The target was an Hpt domain-containing protein from Victivallis.

Target sequence: MKEMIVAYIRDNMGLDEEFAGELIDDYRSTITEYIGKAHAAIEASDAAEMRRIGHTIKGFSANIGAEPVRVLGLKLQEAGEAGDVAAGSGLVEEIEGAISAL

Starting nanobody, numbered sequentially along the chain: EVQLQESGGGLVQAGGSLRLSCAASGSIPGSPIVGWYRQAPGKQREVVAVILLSGRTIYVDSVKGRFTISRDNAKNTVYLQMNSLKPEDTAVYYCNVNRDDSLELAEWGKGTLVTVSS

Predicted structure:
Amino acid sequence: MKEMIVAYIRDNMGLDEEFAGELIDDYRSTITEYIGKAHAAIEASDAAEMRRIGHTIKGFSANIGAEPVRVLGLKLQEAGEAGDVAAGSGLVEEIEGAISAL
Amino acid sequence: EVQLQESGGGLVQAGGSLRLSCAASGSIPGSPIVGWYRQAPGKQREVVAVILLSGRTIYVDSVKGRFTISRDNAKNTVYLQMNSLKPEDTAVYYCNVNRDDSLELAEWGKGTLVTVSS
């Protein structure tokens, strides 16, 4: 995933490797914060908050070209829209795994 | 689709200031990564300043302390305040933003020319 994101940043944003490093670090930290919020929303059975968090993770991931996480964010958003909080835990774990490789 | 319109360029003496604006229209992401870029004659387009996902700002070393990037989400407008301008800042300035649900950058605008005379 990291090489895909670097290629996206270079080819689609016109930023050099130094700026790409800054964007990736900022993205990883930001998604980690939202992972924490997602765990809290799931523990509280707050499907509406889970939906909002999924939408946010999807948007941040699209901005940096992190397609696997964008798809997971969309699924988390859709689960929240359906009121299916139980599906959220597995999705958040997948997002966590993807971010840890950055 | 996002359309971008840069403005605020012009001819200014060294040491002067300009404020560039970038109006964005169409499908605008809620919290996009936004950037200002510039292209001097005969050179490649280079990044000048970026607003990160967190809202942090980063700058190329040559403009740090002199330029400030900001945005007004209510107006869908991005700004570049340029102070203490130098002749080497002469370039066509462009903005760009990422699309919300796409892996593609918006189409580049025409840019706005900044000419700094000595």

All structures and outcomes described here were predicted by a model, and none was verified by measurement.

Trial 1. The L53E/L105I variant was predicted to bind far worse than the starting design, which served as the first reference. Binder L53, in CDR2, had rested against target Y27, F60 and N63, and binder L105, in CDR3, against target N12 and M13. The variant could not be placed reliably on the target. A charge beside two aromatic rings was a plausible cause, though the mutations were not tested separately.

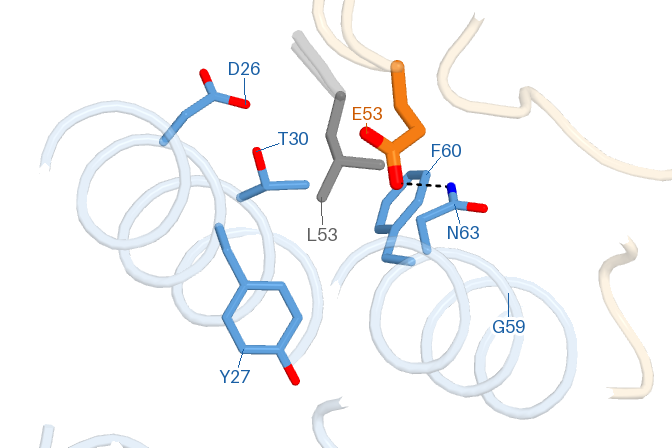
L53E with target D26, Y27, F60 and N63, showing the old side chain in gray, the new one in orange and target residues in blue. Each close-up shows one of several predicted models, with close polar atoms joined by dashes; some don't hold up in repeat predictions, and the text doesn't count them.

Trial 2. The modelled interface for L53N/Y59F was far worse than that of the reference. Binder N53 touched only target F60, and positions 53 and 54 both lost their backbone hydrogen bonds to target D26. Binder position 59 only grazed target F19 before and after, so the likelier cause was a polar amide in the leucine's hydrophobic site.

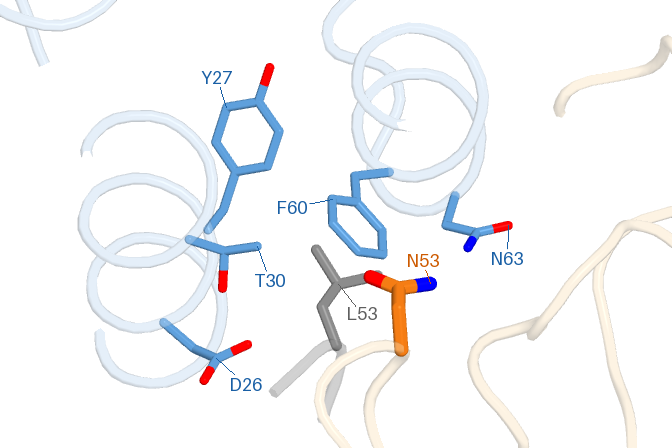
L53N with target D26, Y27, F60 and N63.

Trial 3. Judged against the reference, the predicted hold of L52F/D101T was far looser. Binder L52 had lain against target L23 and D26, while binder D101 in CDR3 had scarcely reached target A62. No dependable binding mode emerged, so contacts could not show whether the bulkier ring or the lost charge was responsible.

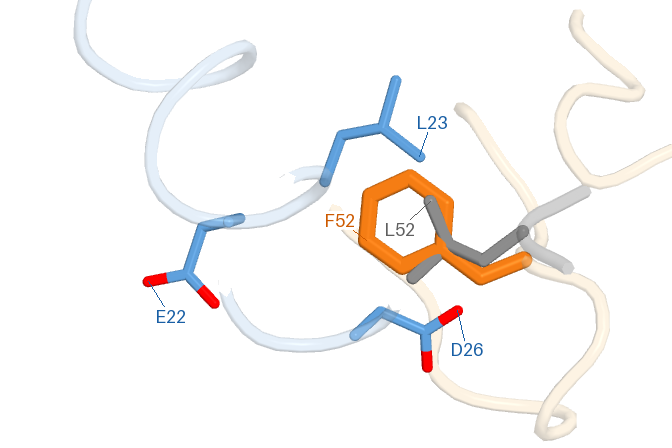
L52F with target E22, L23 and D26.

Trial 4. S54A/L103F/L105M was expected to weaken binding. Binder S54 had hydrogen-bonded to target D26 through both backbone and side chain, and A54 kept neither bond. In CDR3, F103 still engaged target Y8, and M105 still met target N12 and M13. Removing a hydroxyl well suited to the target's carboxylate was the most evident cost, although it was not isolated.

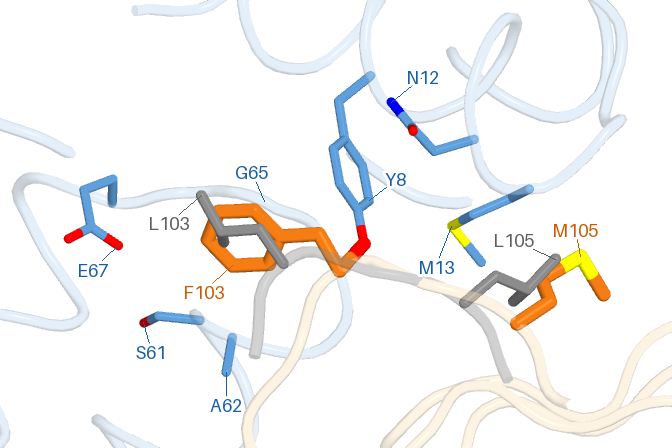
L103F and L105M with target Y8, N12, M13, A62 and G65.

Trial 5. Compared with the reference, I58Y/L105H produced far looser binding in the model. Binder I58 in CDR2 had sat against target F19 and E22, and binder L105 against target N12 and M13. The variant's placement was too uncertain to interpret. Tyrosine may have been too large for its site, or histidine too polar beside the methionine.

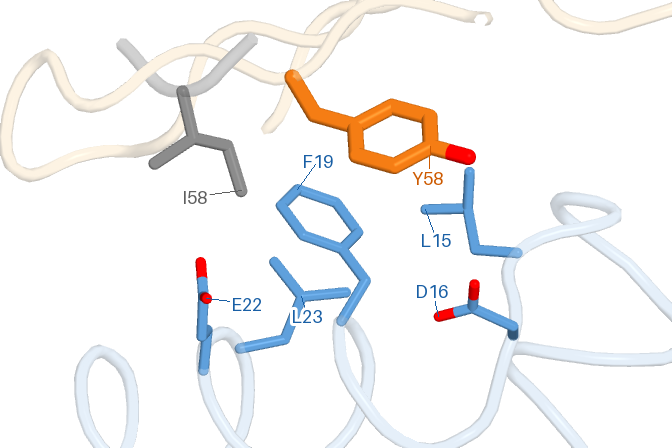
I58Y with target L15, F19, E22 and L23.

Trial 6. The P32S/N98K variant was predicted to bind better. Binder N98 in CDR3 had contacted only target N63, whereas the longer K98 hydrogen-bonded to target Y8 and lay along Y8, M13 and N63. In CDR1, S32 only brushed target N63, as the proline had, but neighboring I33 gained a backbone hydrogen bond to it. The lysine's reach, a freer CDR1 backbone or both could have helped. The variant became the reference.

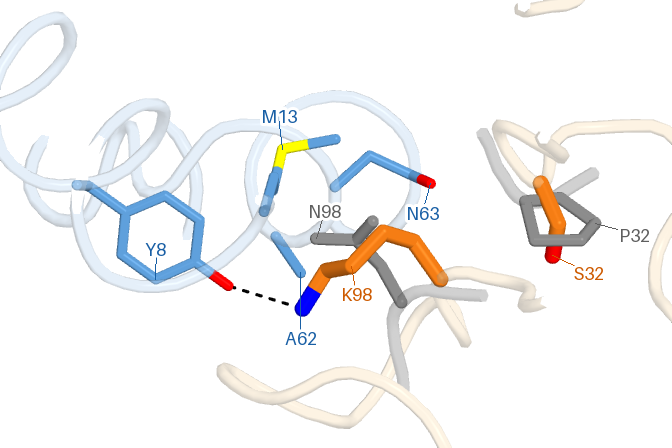
N98K and P32S with target Y8, M13, A62 and N63.

Trial 7. The computed interface for L52F/Y59F was worse than that of the new reference. Binder F52 kept the leucine's contacts with target L23 and D26 and added E22, while binder F59 stayed at the fringe of target F19. The contacts did not explain the decline, but both variants carrying L52F had now fared worse, suggesting that leucine fitted this helix face better.

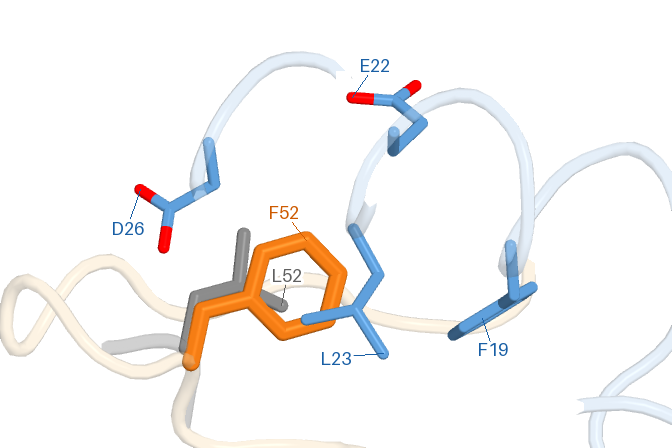
L52F with target F19, E22, L23 and D26.

Trial 8. Judged against the reference, the modelled hold of S31R/L103G was firmer. Binder R31 in CDR1 retained the serine's contact with target F60 and reached a hydrogen bond with target Y34. Binder G103 preserved the backbone bond to target Y8, which needed no side chain. Binder K98 lost its packing against Y8 but gained a bond to the backbone of target N63. The arginine's added reach was a plausible contributor, and both mutations were carried forward.

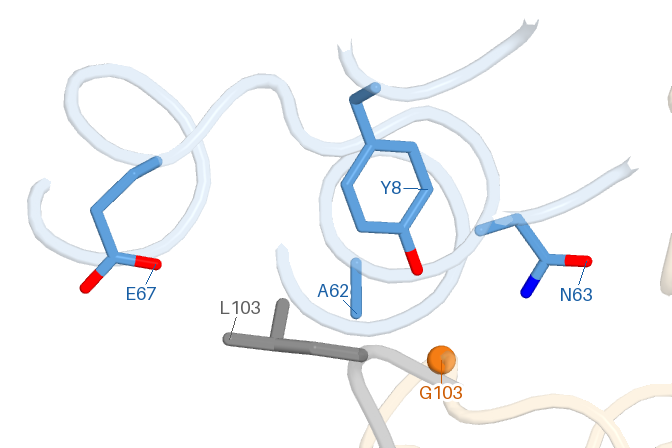
L103G with target Y8, A62, N63 and E67.

Trial 9. P29S/R99D/A106G was expected to weaken binding greatly. None of the original residues, one in CDR1 and two in CDR3, had touched the target consistently, and D99 only skimmed target N63. Elsewhere, binder D61 came near target E18, pairing two negative charges. That repulsion or altered loop shapes may have mattered, but direct contacts explained little.

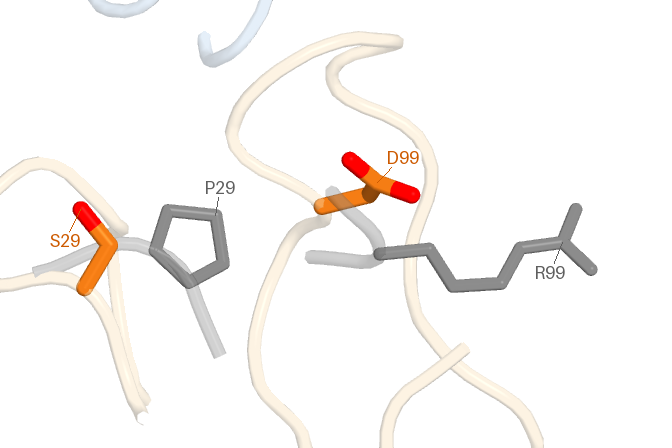
R99D and P29S, with no target residue near enough to be drawn.

Trial 10. Compared with the reference, G30N/A106G produced looser predicted binding. Neither position held a steady target contact before or after. Binder R31 gained a salt bridge with target E33, while binder K98 lost its bond to the backbone of target N63. The effect was presumably indirect, passed through the loops.

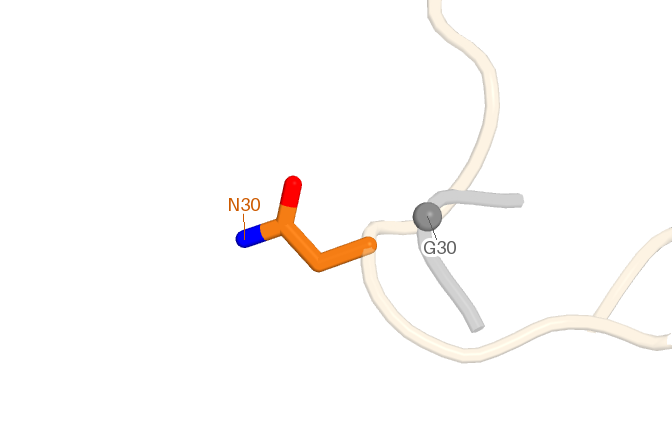
G30N, with no target residue near enough to be drawn.

Trial 11. The R31A/I58V/K98G variant was predicted to bind worse. Binder A31 stayed against target F60 and made a backbone bond to N63, but lost the bond to target Y34. Binder G98 gave up all the lysine's contacts with target Y8, N12, M13 and N63. Binder V58 still met target F19 and E22. New contacts from binder V60 to target F19 and binder S102 to target Y8 apparently did not compensate.

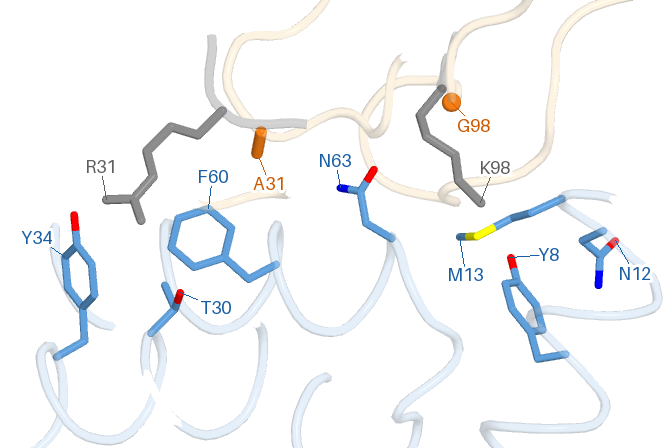
R31A and K98G with target Y8, N12, M13, Y34, F60 and N63.

Trial 12. The modelled interface for R31A/K98G was far worse than that of the reference. Neither shortened residue kept a steady contact, and binder I33 and L53 each lost an interaction with target N63. This suggested that the two long side chains together supported that region. The previous variant, differing only by I58V, had suffered less, so valine seemed to soften the loss in this background.

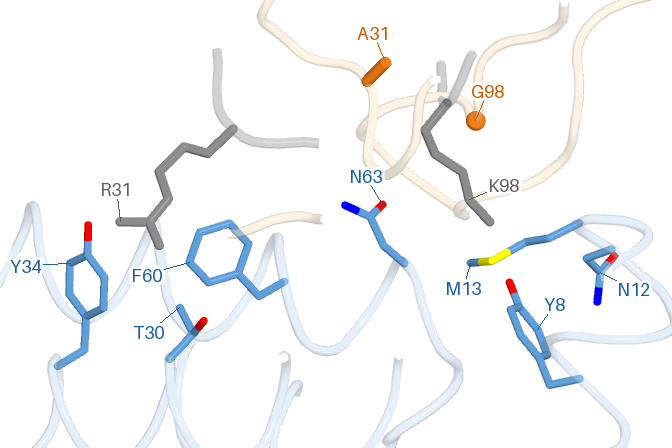
K98G and R31A with target Y8, N12, M13, Y34, F60 and N63.

Trial 13. Judged against the reference, the predicted hold of I58V/E104P was looser. Binder V58 again touched target F19 and E22. In CDR3, P104 lost the glutamate's glancing contact with target Y8 and N12, and the hydrogen bonds from binder G103 to Y8 and from binder K98 to the target's N63 backbone disappeared. Proline may have distorted the loop, and a new salt bridge from binder R31 to target E33 was not enough to offset the losses.

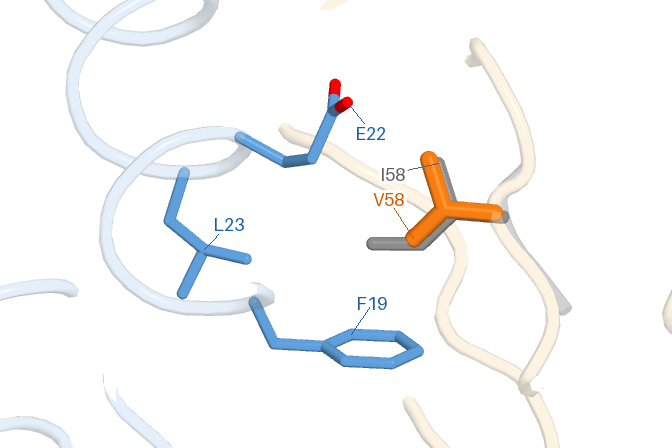
I58V with target F19, E22 and L23.

Trial 14. R31N/K98F/L105E was expected to leave binding about as it was. Binder N31 kept only target F60, and binder F98 only target M13, so the hydrogen bonds from both positions vanished, as did that of binder G103. In exchange, binder E105 settled against target N12 and binder D101 against target K58. These contacts, with an aromatic ring beside methionine, may have balanced the losses. The reference was retained.

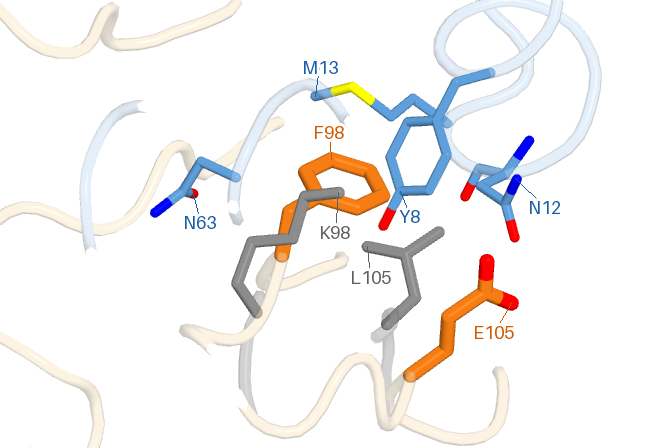
K98F and L105E with target Y8, N12, M13 and N63.

Trial 15. Compared with the reference, G30N/V34A/D100G produced tighter binding in the model. None of these CDR1 and CDR3 positions touched the target steadily before or after, so contacts did not explain the gain. The loops may have adopted their bound shapes more easily. G30N had also appeared in a weaker variant, and no single mutation could be credited. All three entered the reference.

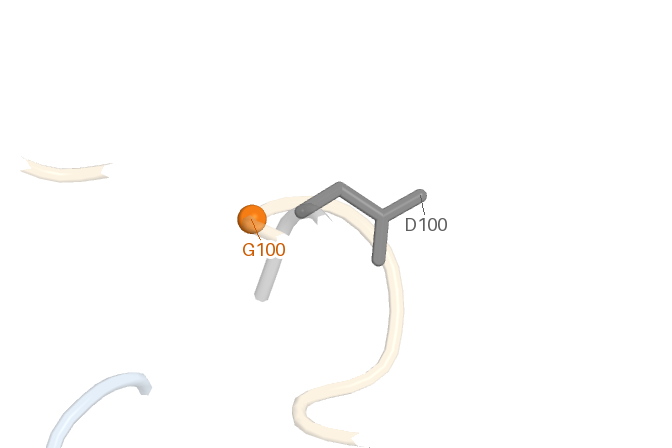
D100G, with no target residue near enough to be drawn.

Trial 16. The L53R/K98N/L105T variant was predicted to bind far worse. Binder R53 retained only target F60, and the backbone bonds from positions 53 and 54 to target D26 were lost, as with L53N. Binder N98 kept just a hydrogen bond to target Y8, and binder T105 hardly reached target N12. A charge in the leucine's site and a shorter side chain at 98 could each have contributed.

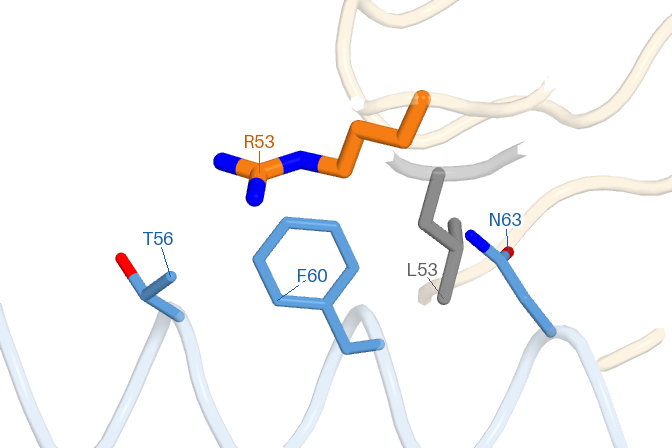
L53R with target T56, F60 and N63, the old binder laid onto the new pose.

Trial 17. The computed interface for L53W/G103Y was far worse than that of the reference. Binder W53 kept the leucine's packing partners, added target I64 and hydrogen-bonded to target T30, but lost the backbone bond to target D26. Binder Y103 spread over target Y8, A62, G65, E67 and R70, with hydrogen bonds to E67. Meanwhile, binder V47 and V50 left target F19, and binder R31 lost target Y34. The large rings may have gained local contacts by displacing the rest of the binder.

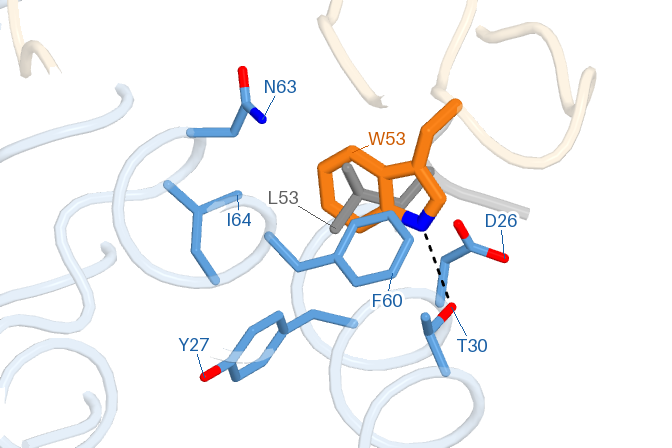
L53W with target D26, Y27, T30, F60, N63 and I64.

Trial 18. Judged against the reference, the modelled hold of L53I/S54H was far looser. The original CDR2 pair had gripped target D26 with hydrogen bonds and set the leucine against target Y27, F60 and N63. The variant found no reliable placement. Isoleucine's branching near the backbone, or a bulky ring in place of the serine hydroxyl, might have disrupted that arrangement.

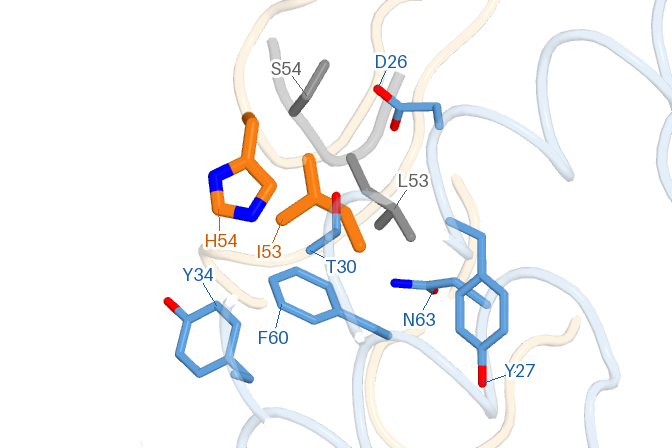
L53I and S54H with target D26, Y27, T30, F60 and N63.

Trial 19. R31E/I58V was expected to weaken binding. In this reference, binder R31 formed a salt bridge with target E33 and a hydrogen bond with target Y34. E31 lost both and kept only target F60, while binder V58 had the same partners as the isoleucine. Charge reversal near an acidic target residue was therefore the likelier cause.

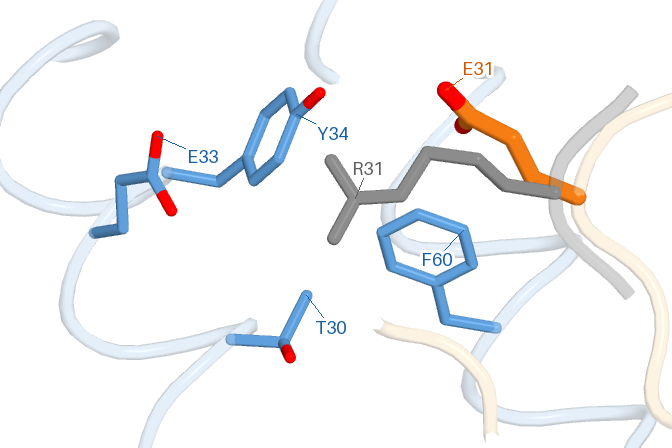
R31E with target T30, E33, Y34 and F60.

The best design overall came from trial 15 and carried G30N/S31R/P32S/V34A/N98K/D100G/L103G. It was predicted to bind far better than the starting nanobody, and its interface was modelled with confidence.

Final sequence: EVQLQESGGGLVQAGGSLRLSCAASGSIPNRSIAGWYRQAPGKQREVVAVILLSGRTIYVDSVKGRFTISRDNAKNTVYLQMNSLKPEDTAVYYCNVKRGDSGELAEWGKGTLVTVSS

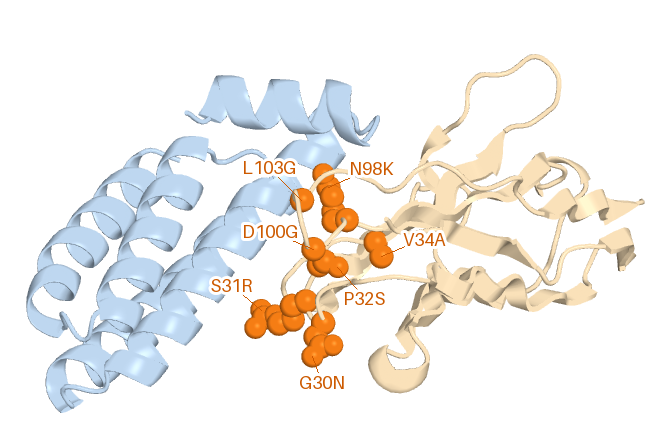
The whole final complex, with the target in pale blue, the binder in pale orange and side chains that differ from the start as orange spheres.

Against this target, the predictions favored an unchanged CDR2. They preferred leucine at binder position 53, against target Y27, F60 and N63, and a small hydroxyl side chain at 54, with both residues hydrogen-bonding to target D26. Binder R56 added salt bridges to target E22 and D26. Aliphatic side chains at binder I33, V47, V50, L52 and I58 covered the hydrophobic patch of target M13, L15, F19 and L23, and binder Y37 bonded to the M13 backbone. Positions 33, 37, 47, 50 and 56 were never varied, so their roles rested on modelled contacts alone.

Around that core, the predictions favored long, basic side chains: arginine at 31 to reach target E33, Y34 and F60, and lysine at 98 to reach target Y8, N12, M13 and N63, although a combination with asparagine at 31, phenylalanine at 98 and glutamate at 105 did about as well. Glycine sufficed at binder position 103, where the backbone made the bond to target Y8.

The predictions disfavored variants that replaced binder L53 or S54, put aromatic rings at 52, 58 or 103, placed an acid at 31 or proline at 104, or cut 31 and 98 back to alanine and glycine. Since mutations always came in groups, these preferences were inferences. Added contacts did not guarantee better predicted binding, and loop mutations away from the target shifted it in both directions.